# Nanobody design against a Solirubrobacterales DUF1579 family protein

The starting design is a 119-residue nanobody that reaches its target, a DUF1579 family protein from Solirubrobacterales (possibly one domain of it), with all three CDR loops.

Target sequence: MNDLITARPTAANDFAFLAGTWDVANRRRFSAGLWDEFPATCTVSMCVDDLVQLDHYDAPDFPGRGHVKAVTVRAYDVTADTWSIVWLCNYADPDFVPMVGRWDGEHGLFHATTADADGTPLDVRFVWTRDGDDRARWEQAFSYDGGATWDVNWTMDFTRRG

Starting nanobody: QVQLVESGGGLVQAGGSLRLSCAASGSLRGVKLMGWYRQAPGKQRELVAAIRVDGTIFYADSVKGRFTISRDNAKNTVYLQMNSLKPGDTAVYYCNLEKSKGTFLLYYWGQGTQVTVSS

A model of the two together, with the target as the first chain:
Amino acid sequence: MNDLITARPTAANDFAFLAGTWDVANRRRFSAGLWDEFPATCTVSMCVDDLVQLDHYDAPDFPGRGHVKAVTVRAYDVTADTWSIVWLCNYADPDFVPMVGRWDGEHGLFHATTADADGTPLDVRFVWTRDGDDRARWEQAFSYDGGATWDVNWTMDFTRRG
Amino acid sequence: QVQLVESGGGLVQAGGSLRLSCAASGSLRGVKLMGWYRQAPGKQRELVAAIRVDGTIFYADSVKGRFTISRDNAKNTVYLQMNSLKPGDTAVYYCNLEKSKGTFLLYYWGQGTQVTVSS
């Protein structure tokens, strides 16, 4: 019986617009409110029946580190109706603690709760903003006070190439 | 796991000098920078100086020209040479290390070393 196949929620398509190649303008906090600005590219594809998105990040002149390469994996959980996001890079050991969240319209909100080295709770937030098909923004913020205040420490402005 | 061990604090007269040391050990892949913060009684902890893994250096305006941060990469140790010390430099000085975890930064802190500058 064909009607036993459950259709996926439309949220499974929420990152599909990001497929393609992007010029990425980074702003990343150095110390004491100082910001580095540097270019990167992202090459983004859908795989695993569009349940997974791979994003190949390439920053040839990453301040303080030289040529940085990373892969972001974005995976849709059909049962939870959420996306999980993991960043794996060439300058640090792998970390598989995912950012978990969903889109609401043109904005995606993703969180992780972890701990600092001394056990102090740390909340991390990503905010994605979609501006049509050819522009997007990502930002990361930390909270040490249970989400009462957020300190933005990295932003990426995406412009579609071509 | 990262451990930070500070040394070199103490009591000094105004105009004098001290040299702080901070040795890092443990899992150091992904270290972004090391630096020094200080906290005087009743005040917030403030950044004093930082050195990035590529040698790029930052100083707070209040210490420029008087303090020098340096790093011995072979020993994973940073130093803070503090010259022309003023009573306003009196504080507990904390070694700090920022290490990447995914896109996140984790902050490791030493136990602190007291610097007291008498007039």

Nothing here is measured in a lab: the structures and the effect of every change are computer predictions. Numbering is sequential along each chain rather than by an antibody scheme.

CDR1 lies along the target's Arg65 and its Asn90 to Asp93 loop. CDR2 covers the target's Phe30, Pro63 and Gly64, while CDR3 reaches a largely nonpolar strand surface that includes Trp87, Val124, Phe142 and Trp154. Each step mutates the binder of the best design so far.

Step 1. S27D, R29L and R52K alter CDR1 and CDR2. Ser27 grazes the target's Asp93, while Arg29 and Arg52 form salt bridges to the target's Asp93 and Asp36, respectively. Predicted binding is much weaker, with no reliable pose. Leucine cannot pair with an acid, lysine lacks arginine's broad hydrogen-bonding group, and Asp27 may repel Asp93, so any of the three could contribute.

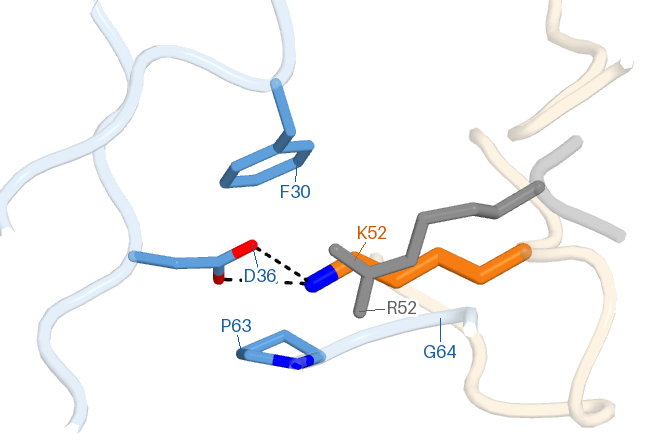
R52K beside the target's Phe30, Asp36, Pro63 and Gly64, with the old side chain gray, the new one orange and target residues blue. These views use one predicted model apiece and draw its polar contacts as dashes; the text follows the consensus of the predictions, so the two can differ.

Step 2. V53I and F58Y in CDR2 come with L106F in CDR3. Phe58 rests on the target's Phe30, Ala32 and Leu34; Val53 only brushes target Gly64, and Leu106 target Ala115, Asp116 and Leu122. Predicted affinity decreases and the pose changes. Phe106 lies against the target's Asp116, Ala117, Leu122 and Phe142, but Ile53 and Tyr58 make no lasting contact. The added CDR3 packing may come at CDR2's expense.

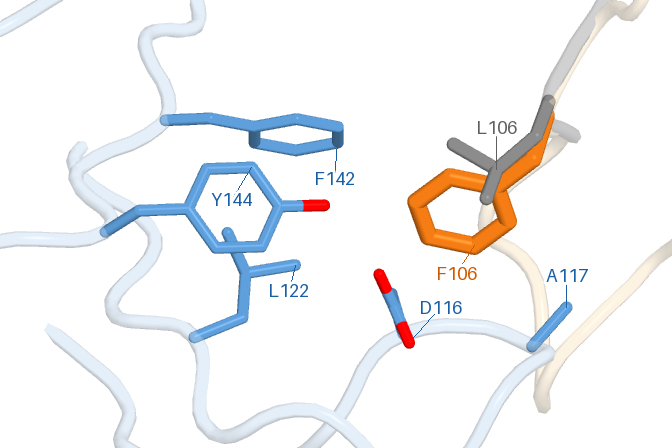
L106F near target Asp116, Ala117, Leu122 and Phe142, with the old binder laid onto the new pose.

Step 3. R52Y, D54N and F58Q all fall in CDR2. Arg52 pairs with the target's Asp36, Asp54 hydrogen-bonds to its Gly64 backbone, and Arg52 and Phe58 both touch its Phe30. The variant scores far below the starting design and cannot be placed with confidence. Losing a salt bridge and a nonpolar contact together is a plausible cause.

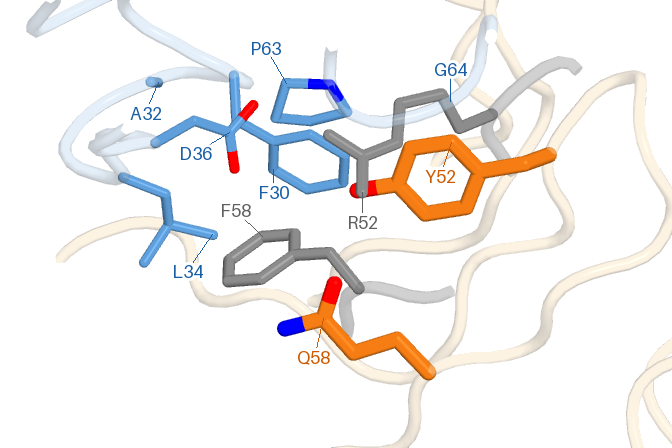
R52Y and F58Q with the target's Phe30, Ala32, Leu34 and Asp36.

Step 4. R29I in CDR1 joins T103V and L106R in CDR3. Arg29 pairs with the target's Asp93, Thr103 sits against target Trp87 and Trp154 while hydrogen-bonding to Gln140, and Leu106 makes little contact. Predicted binding is reduced. In a different pose, Arg106 forms a salt bridge to target Asp116, Val103 keeps only Trp87, and Ile29 just reaches Ala117. The new charge pair apparently cannot replace the lost polar contacts.

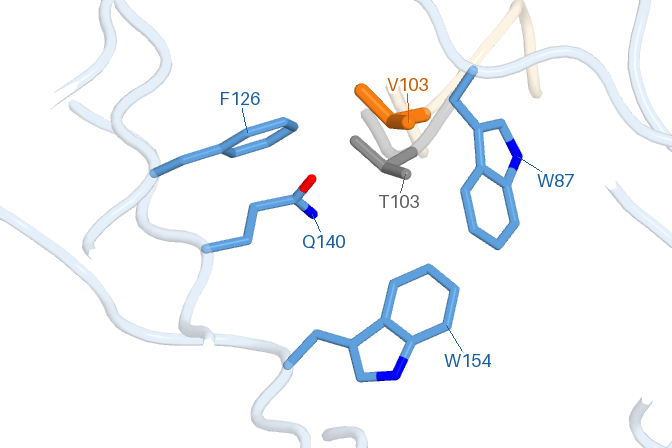
T103V among the target's Trp87, Phe126, Gln140 and Trp154.

Step 5. G30D and L33N make CDR1 more polar. The Gly30 backbone hydrogen-bonds to the target's Arg65, and Leu33 leans on target Phe30. The variant is predicted to bind more weakly. Asp30 keeps the backbone bond and touches target Ala92, while Asn33 still meets Phe30 and bonds to its backbone. However, the binder's Leu47 and Phe58 leave target Ala32, and Ser100 loses its bond to Arg65, suggesting a less favorable seating overall.

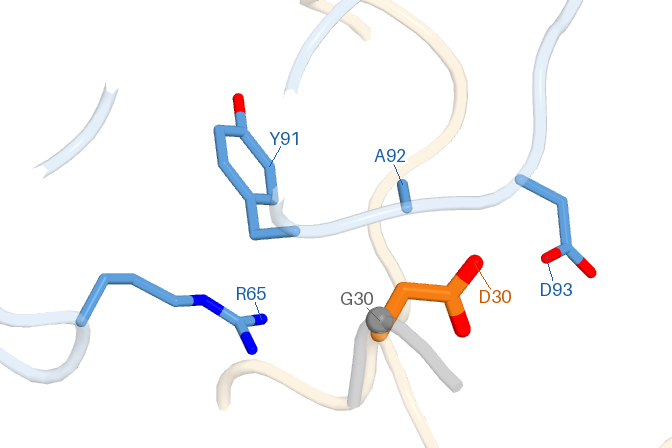
G30D near the target's Arg65, Tyr91, Ala92 and Asp93.

Step 6. V31D changes CDR1 and D54S changes CDR2. The Val31 backbone hydrogen-bonds to the target's Arg65, and Asp54 bonds to and rests on target Gly64. Predicted affinity decreases sharply, and no dependable pose emerges. The contacts do not settle why, since aspartate could in principle keep valine's backbone bond.

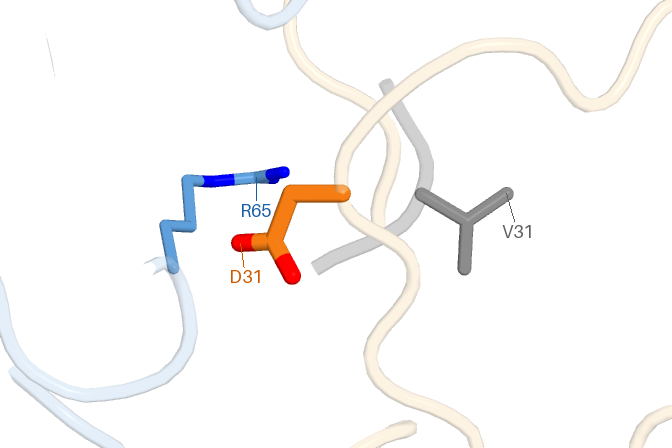
V31D beside target Arg65, with the variant laid onto the earlier design's pose.

Step 7. F58Y in CDR2 accompanies T103H and Y108R in CDR3. Phe58 covers the target's Phe30, Ala32 and Leu34, Thr103 sits by target Trp87, Gln140 and Trp154, and Tyr108 touches target Ala117. Predicted binding is greatly reduced, leaving the pose uncertain. Histidine may be too bulky for threonine's site, though the other mutations could matter as much.

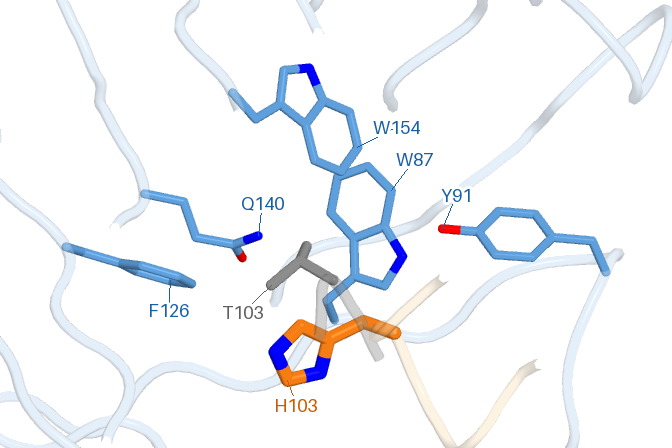
T103H with the target's Trp87, Tyr91, Gln140 and Trp154.

Step 8. V53F in CDR2 is combined with S100Y and Y107L in CDR3. Val53 grazes the target's Gly64, Ser100 bonds to target Arg65 and touches Tyr91, and the Tyr107 backbone bonds to target Asp116. Predicted binding is stronger, and all three mutations carry forward. Phe53 lies against Arg65, Tyr100 against Tyr91, and Leu107 preserves the backbone bond. Aromatic rings suit both arginine and tyrosine partners, which may outweigh the hydrogen bonds lost at binder positions 29, 30, 32 and 100.

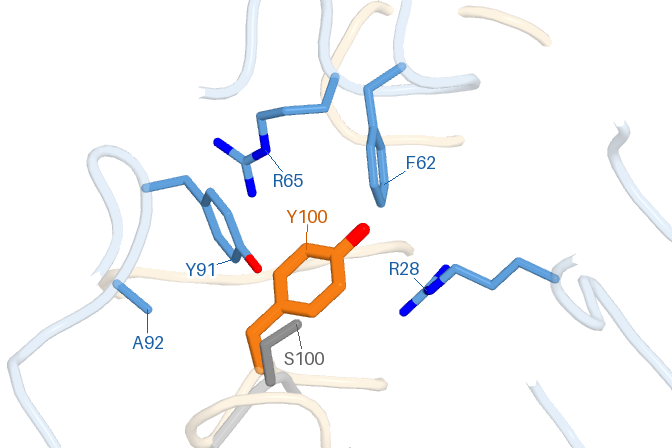
S100Y among the target's Arg28, Phe62, Arg65 and Tyr91.

Step 9. D54N and T56E sit in CDR2, and G102S in CDR3. Asp54 shares a backbone hydrogen bond with the target's Gly64, which Thr56 skims; Gly102 lightly touches target Trp87, Tyr91 and Asp95. Predicted affinity increases, making this the best design so far. Asn54 and Glu56 repeat the old contacts, while Ser102 packs against Asp95. The binder's Arg29 regains its bond to the target's Asn90 backbone and Tyr100 bonds to target Arg28, so the benefit may be partly indirect.

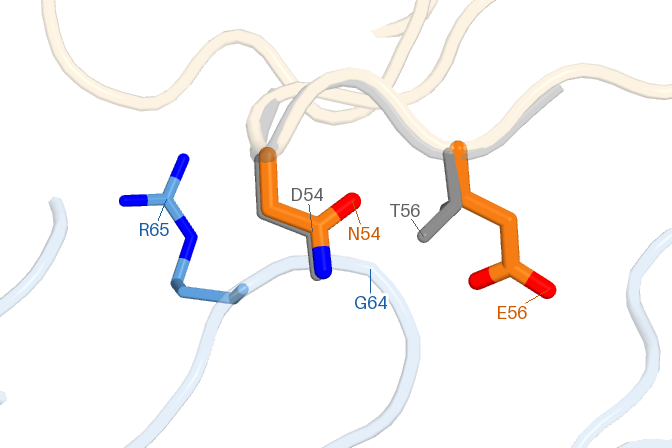
D54N and T56E next to the target's Gly64 and Arg65.

Step 10. G30V in CDR1 comes with T103I and L105G in CDR3. Gly30 now bonds backbone to backbone with the target's Tyr91, Thr103 bonds to target Gln140, and Leu105 grazes target Asp116 and Phe142. The variant scores far below the best design so far, without a convincing pose. Valine may restrict the CDR1 backbone, isoleucine lacks threonine's hydroxyl, and glycine may loosen CDR3.

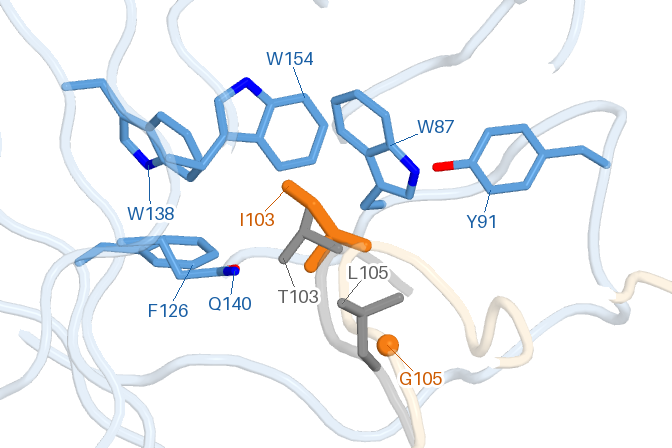
T103I and L105G with the target's Trp87, Phe126, Gln140 and Trp154.

Step 11. R29S in CDR1 joins F104I and L107D in CDR3. Arg29 pairs with the target's Asp93, Phe104 contacts target Met99, Thr114, Val124 and Phe142, and the Leu107 backbone bonds to target Asp116. Predicted binding is much weaker, and the pose shifts. Ile104 keeps Val124 and Phe142, but Ser29 only skims target Ala117, and Asp107 pairs with target Arg28 and Arg65. Losing the Asp93 anchor while adding an acid may draw the binder out of position.

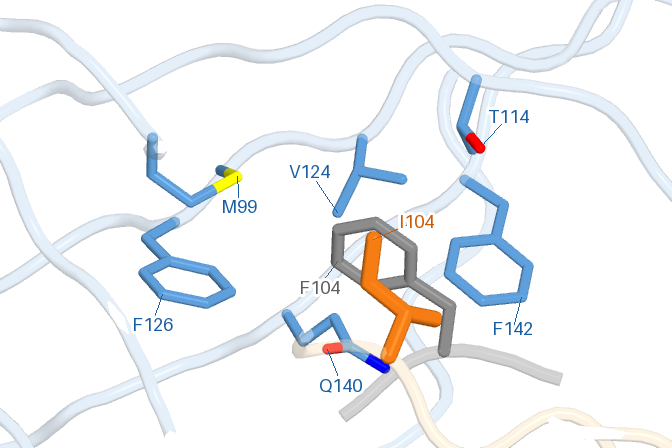
F104I near the target's Met99, Thr114, Val124 and Phe142.

Step 12. T103I and Y108H both alter CDR3. Thr103 contacts the target's Trp87 and Trp154 and bonds to Gln140, while Tyr108 rests on target Ala117. Predicted affinity decreases. His108 keeps Ala117, and Ile103 adds the target's Phe126 and Trp138 to its packing partners. The Gln140 bonds disappear, however, and the binder's Phe104 leaves target Phe142. Extra nonpolar contact here seems a poor trade for those interactions.

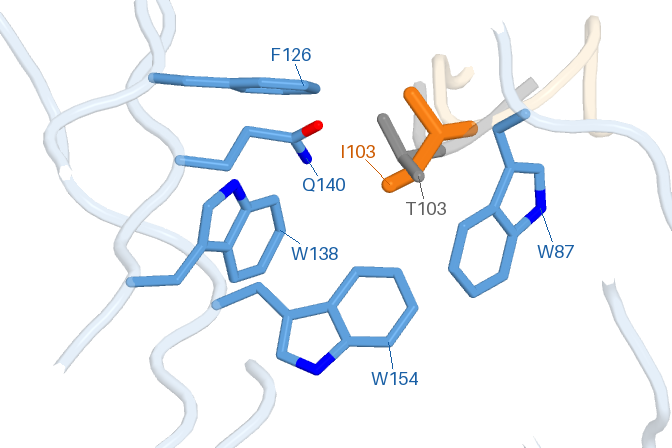
T103I among the target's Trp87, Phe126, Trp138, Gln140 and Trp154.

Step 13. F53L in CDR2 accompanies K101Y and L106A in CDR3. Phe53 lies on the target's Arg65, Lys101 touches target Asp95 and bonds to Thr114, and Leu106 meets target Asp116. The variant is predicted to bind far more weakly and has no trustworthy pose. It gives up a positive charge beside an acid and shrinks two packing side chains, any of which might be costly.

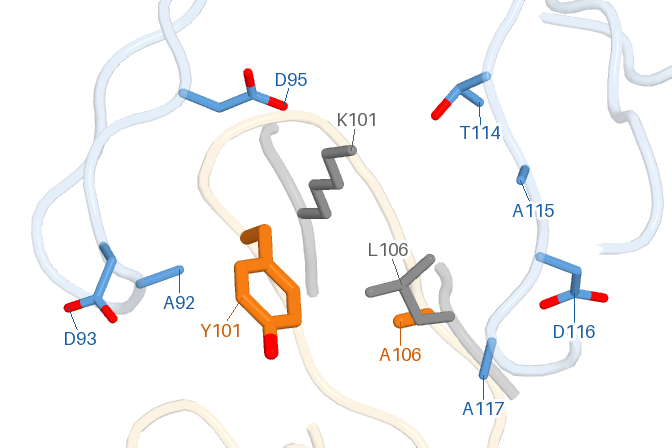
K101Y and L106A near target Asp95, Thr114 and Asp116, with the variant laid onto the earlier design's pose.

Step 14. R29S, F53W and S102D change one residue in each CDR. Arg29 engages the target's Asn90, Ala92 and Asp93, Phe53 contacts target Arg65, and Ser102 contacts target Asp95. Predicted binding is strongly reduced, with the pose unresolved. Serine cannot keep the Asp93 salt bridge, Asp102 may repel Asp95, and tryptophan may crowd Arg65.

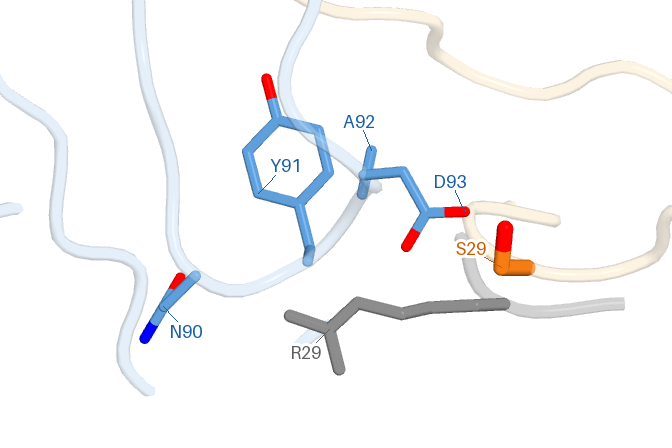
R29S beside the target's Asn90, Tyr91, Ala92 and Asp93.

Step 15. K101L, S102G and L106H all lie in CDR3. Lys101 and Ser102 touch the target's Asp95, Lys101 also bonds to target Thr114, and Leu106 rests on target Asp116. Predicted affinity decreases steeply, and no firm pose is found. Leucine offers neither lysine's charge nor its side-chain hydrogen bond, a likely cost, although His106 and the return to Gly102 may contribute.

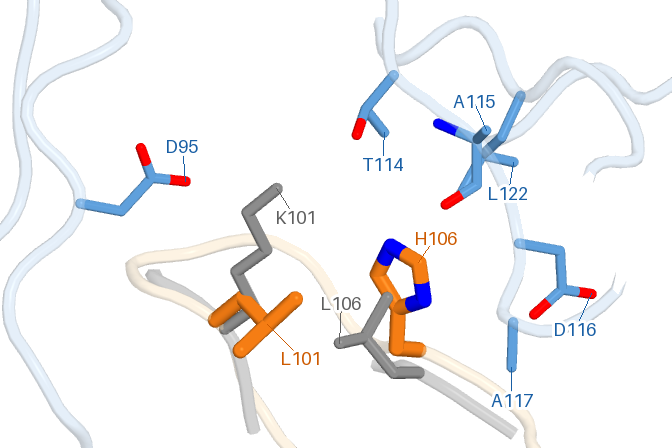
L106H and K101L with the target's Asp95, Thr114, Asp116 and Leu122.

Step 16. K32D in CDR1 is paired with F104I in CDR3. Lys32 sits near the target's like-charged Arg28, and Phe104 contacts target Met99, Thr114, Val124 and Phe142. Predicted binding is improved, and both mutations are kept. Asp32 forms salt bridges to target Arg28 and Arg65, while Ile104 retains Val124 and Phe142. The binder's Tyr37 gains a bond to target Ser31, and Arg52 one to the target's Pro63 backbone. Turning repulsion into attraction is the likeliest explanation, though neither mutation is tested alone.

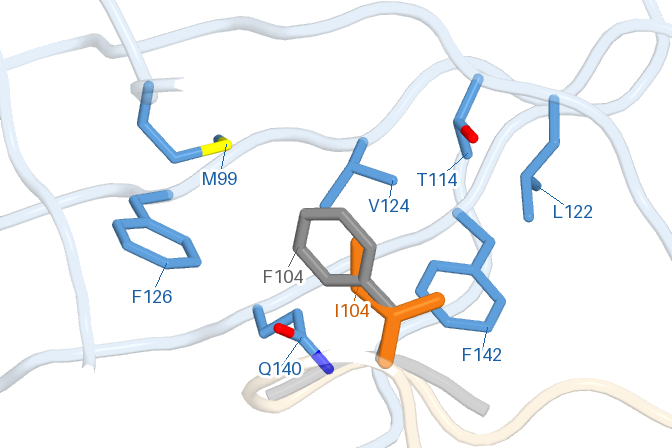
F104I among the target's Met99, Thr114, Val124 and Phe142.

The design from step 16 is the best overall, carrying K32D, V53F, D54N, T56E, S100Y, G102S, F104I and Y107L. Its predicted binding is much stronger than the starting design's, and its interface is modelled with confidence.

Final nanobody: QVQLVESGGGLVQAGGSLRLSCAASGSLRGVDLMGWYRQAPGKQRELVAAIRFNGEIFYADSVKGRFTISRDNAKNTVYLQMNSLKPGDTAVYYCNLEKYKSTILLLYWGQGTQVTVSS

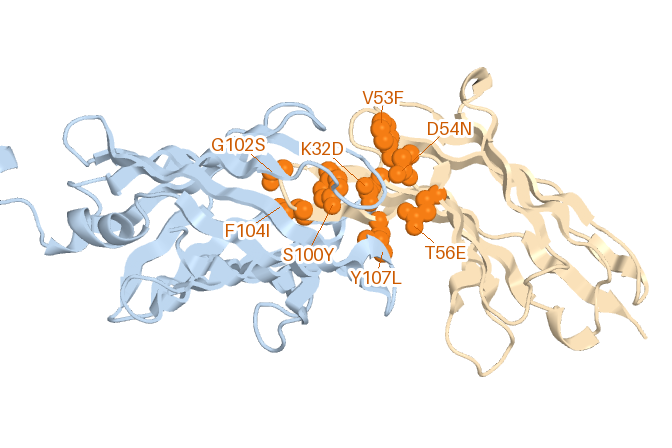
The final complex, with the target pale blue, the binder pale orange and side chains that differ from the start shown as orange spheres.

Because mutations always come in groups, preferences at single positions are inferences. The predictions favor matched charges: binder Arg29 against target Asp93, Arg52 against Asp36, Lys101 near Asp95 and Thr114, and Asp32 against Arg28 and Arg65. They also favor aromatic rings at binder positions 53 and 100, facing the target's Arg65 and Tyr91. In CDR3, they favor a small hydroxyl-bearing residue at 103 that bonds to target Gln140 beside Trp87 and Trp154, and a nonpolar one at 104 against target Val124 and Phe142. Backbone bonds from binder positions 30, 31, 53, 54 and 107 help complete the modelled interface.

The predictions argue against replacing the binder's Arg29, Gly30, Arg52, Lys101 or Thr103, since every variant that does so scores lower. The same holds for Phe58 and Leu106, although neither is a main contact in the final model. They also discourage adding salt bridges or bulk when that displaces the binder from its existing anchors.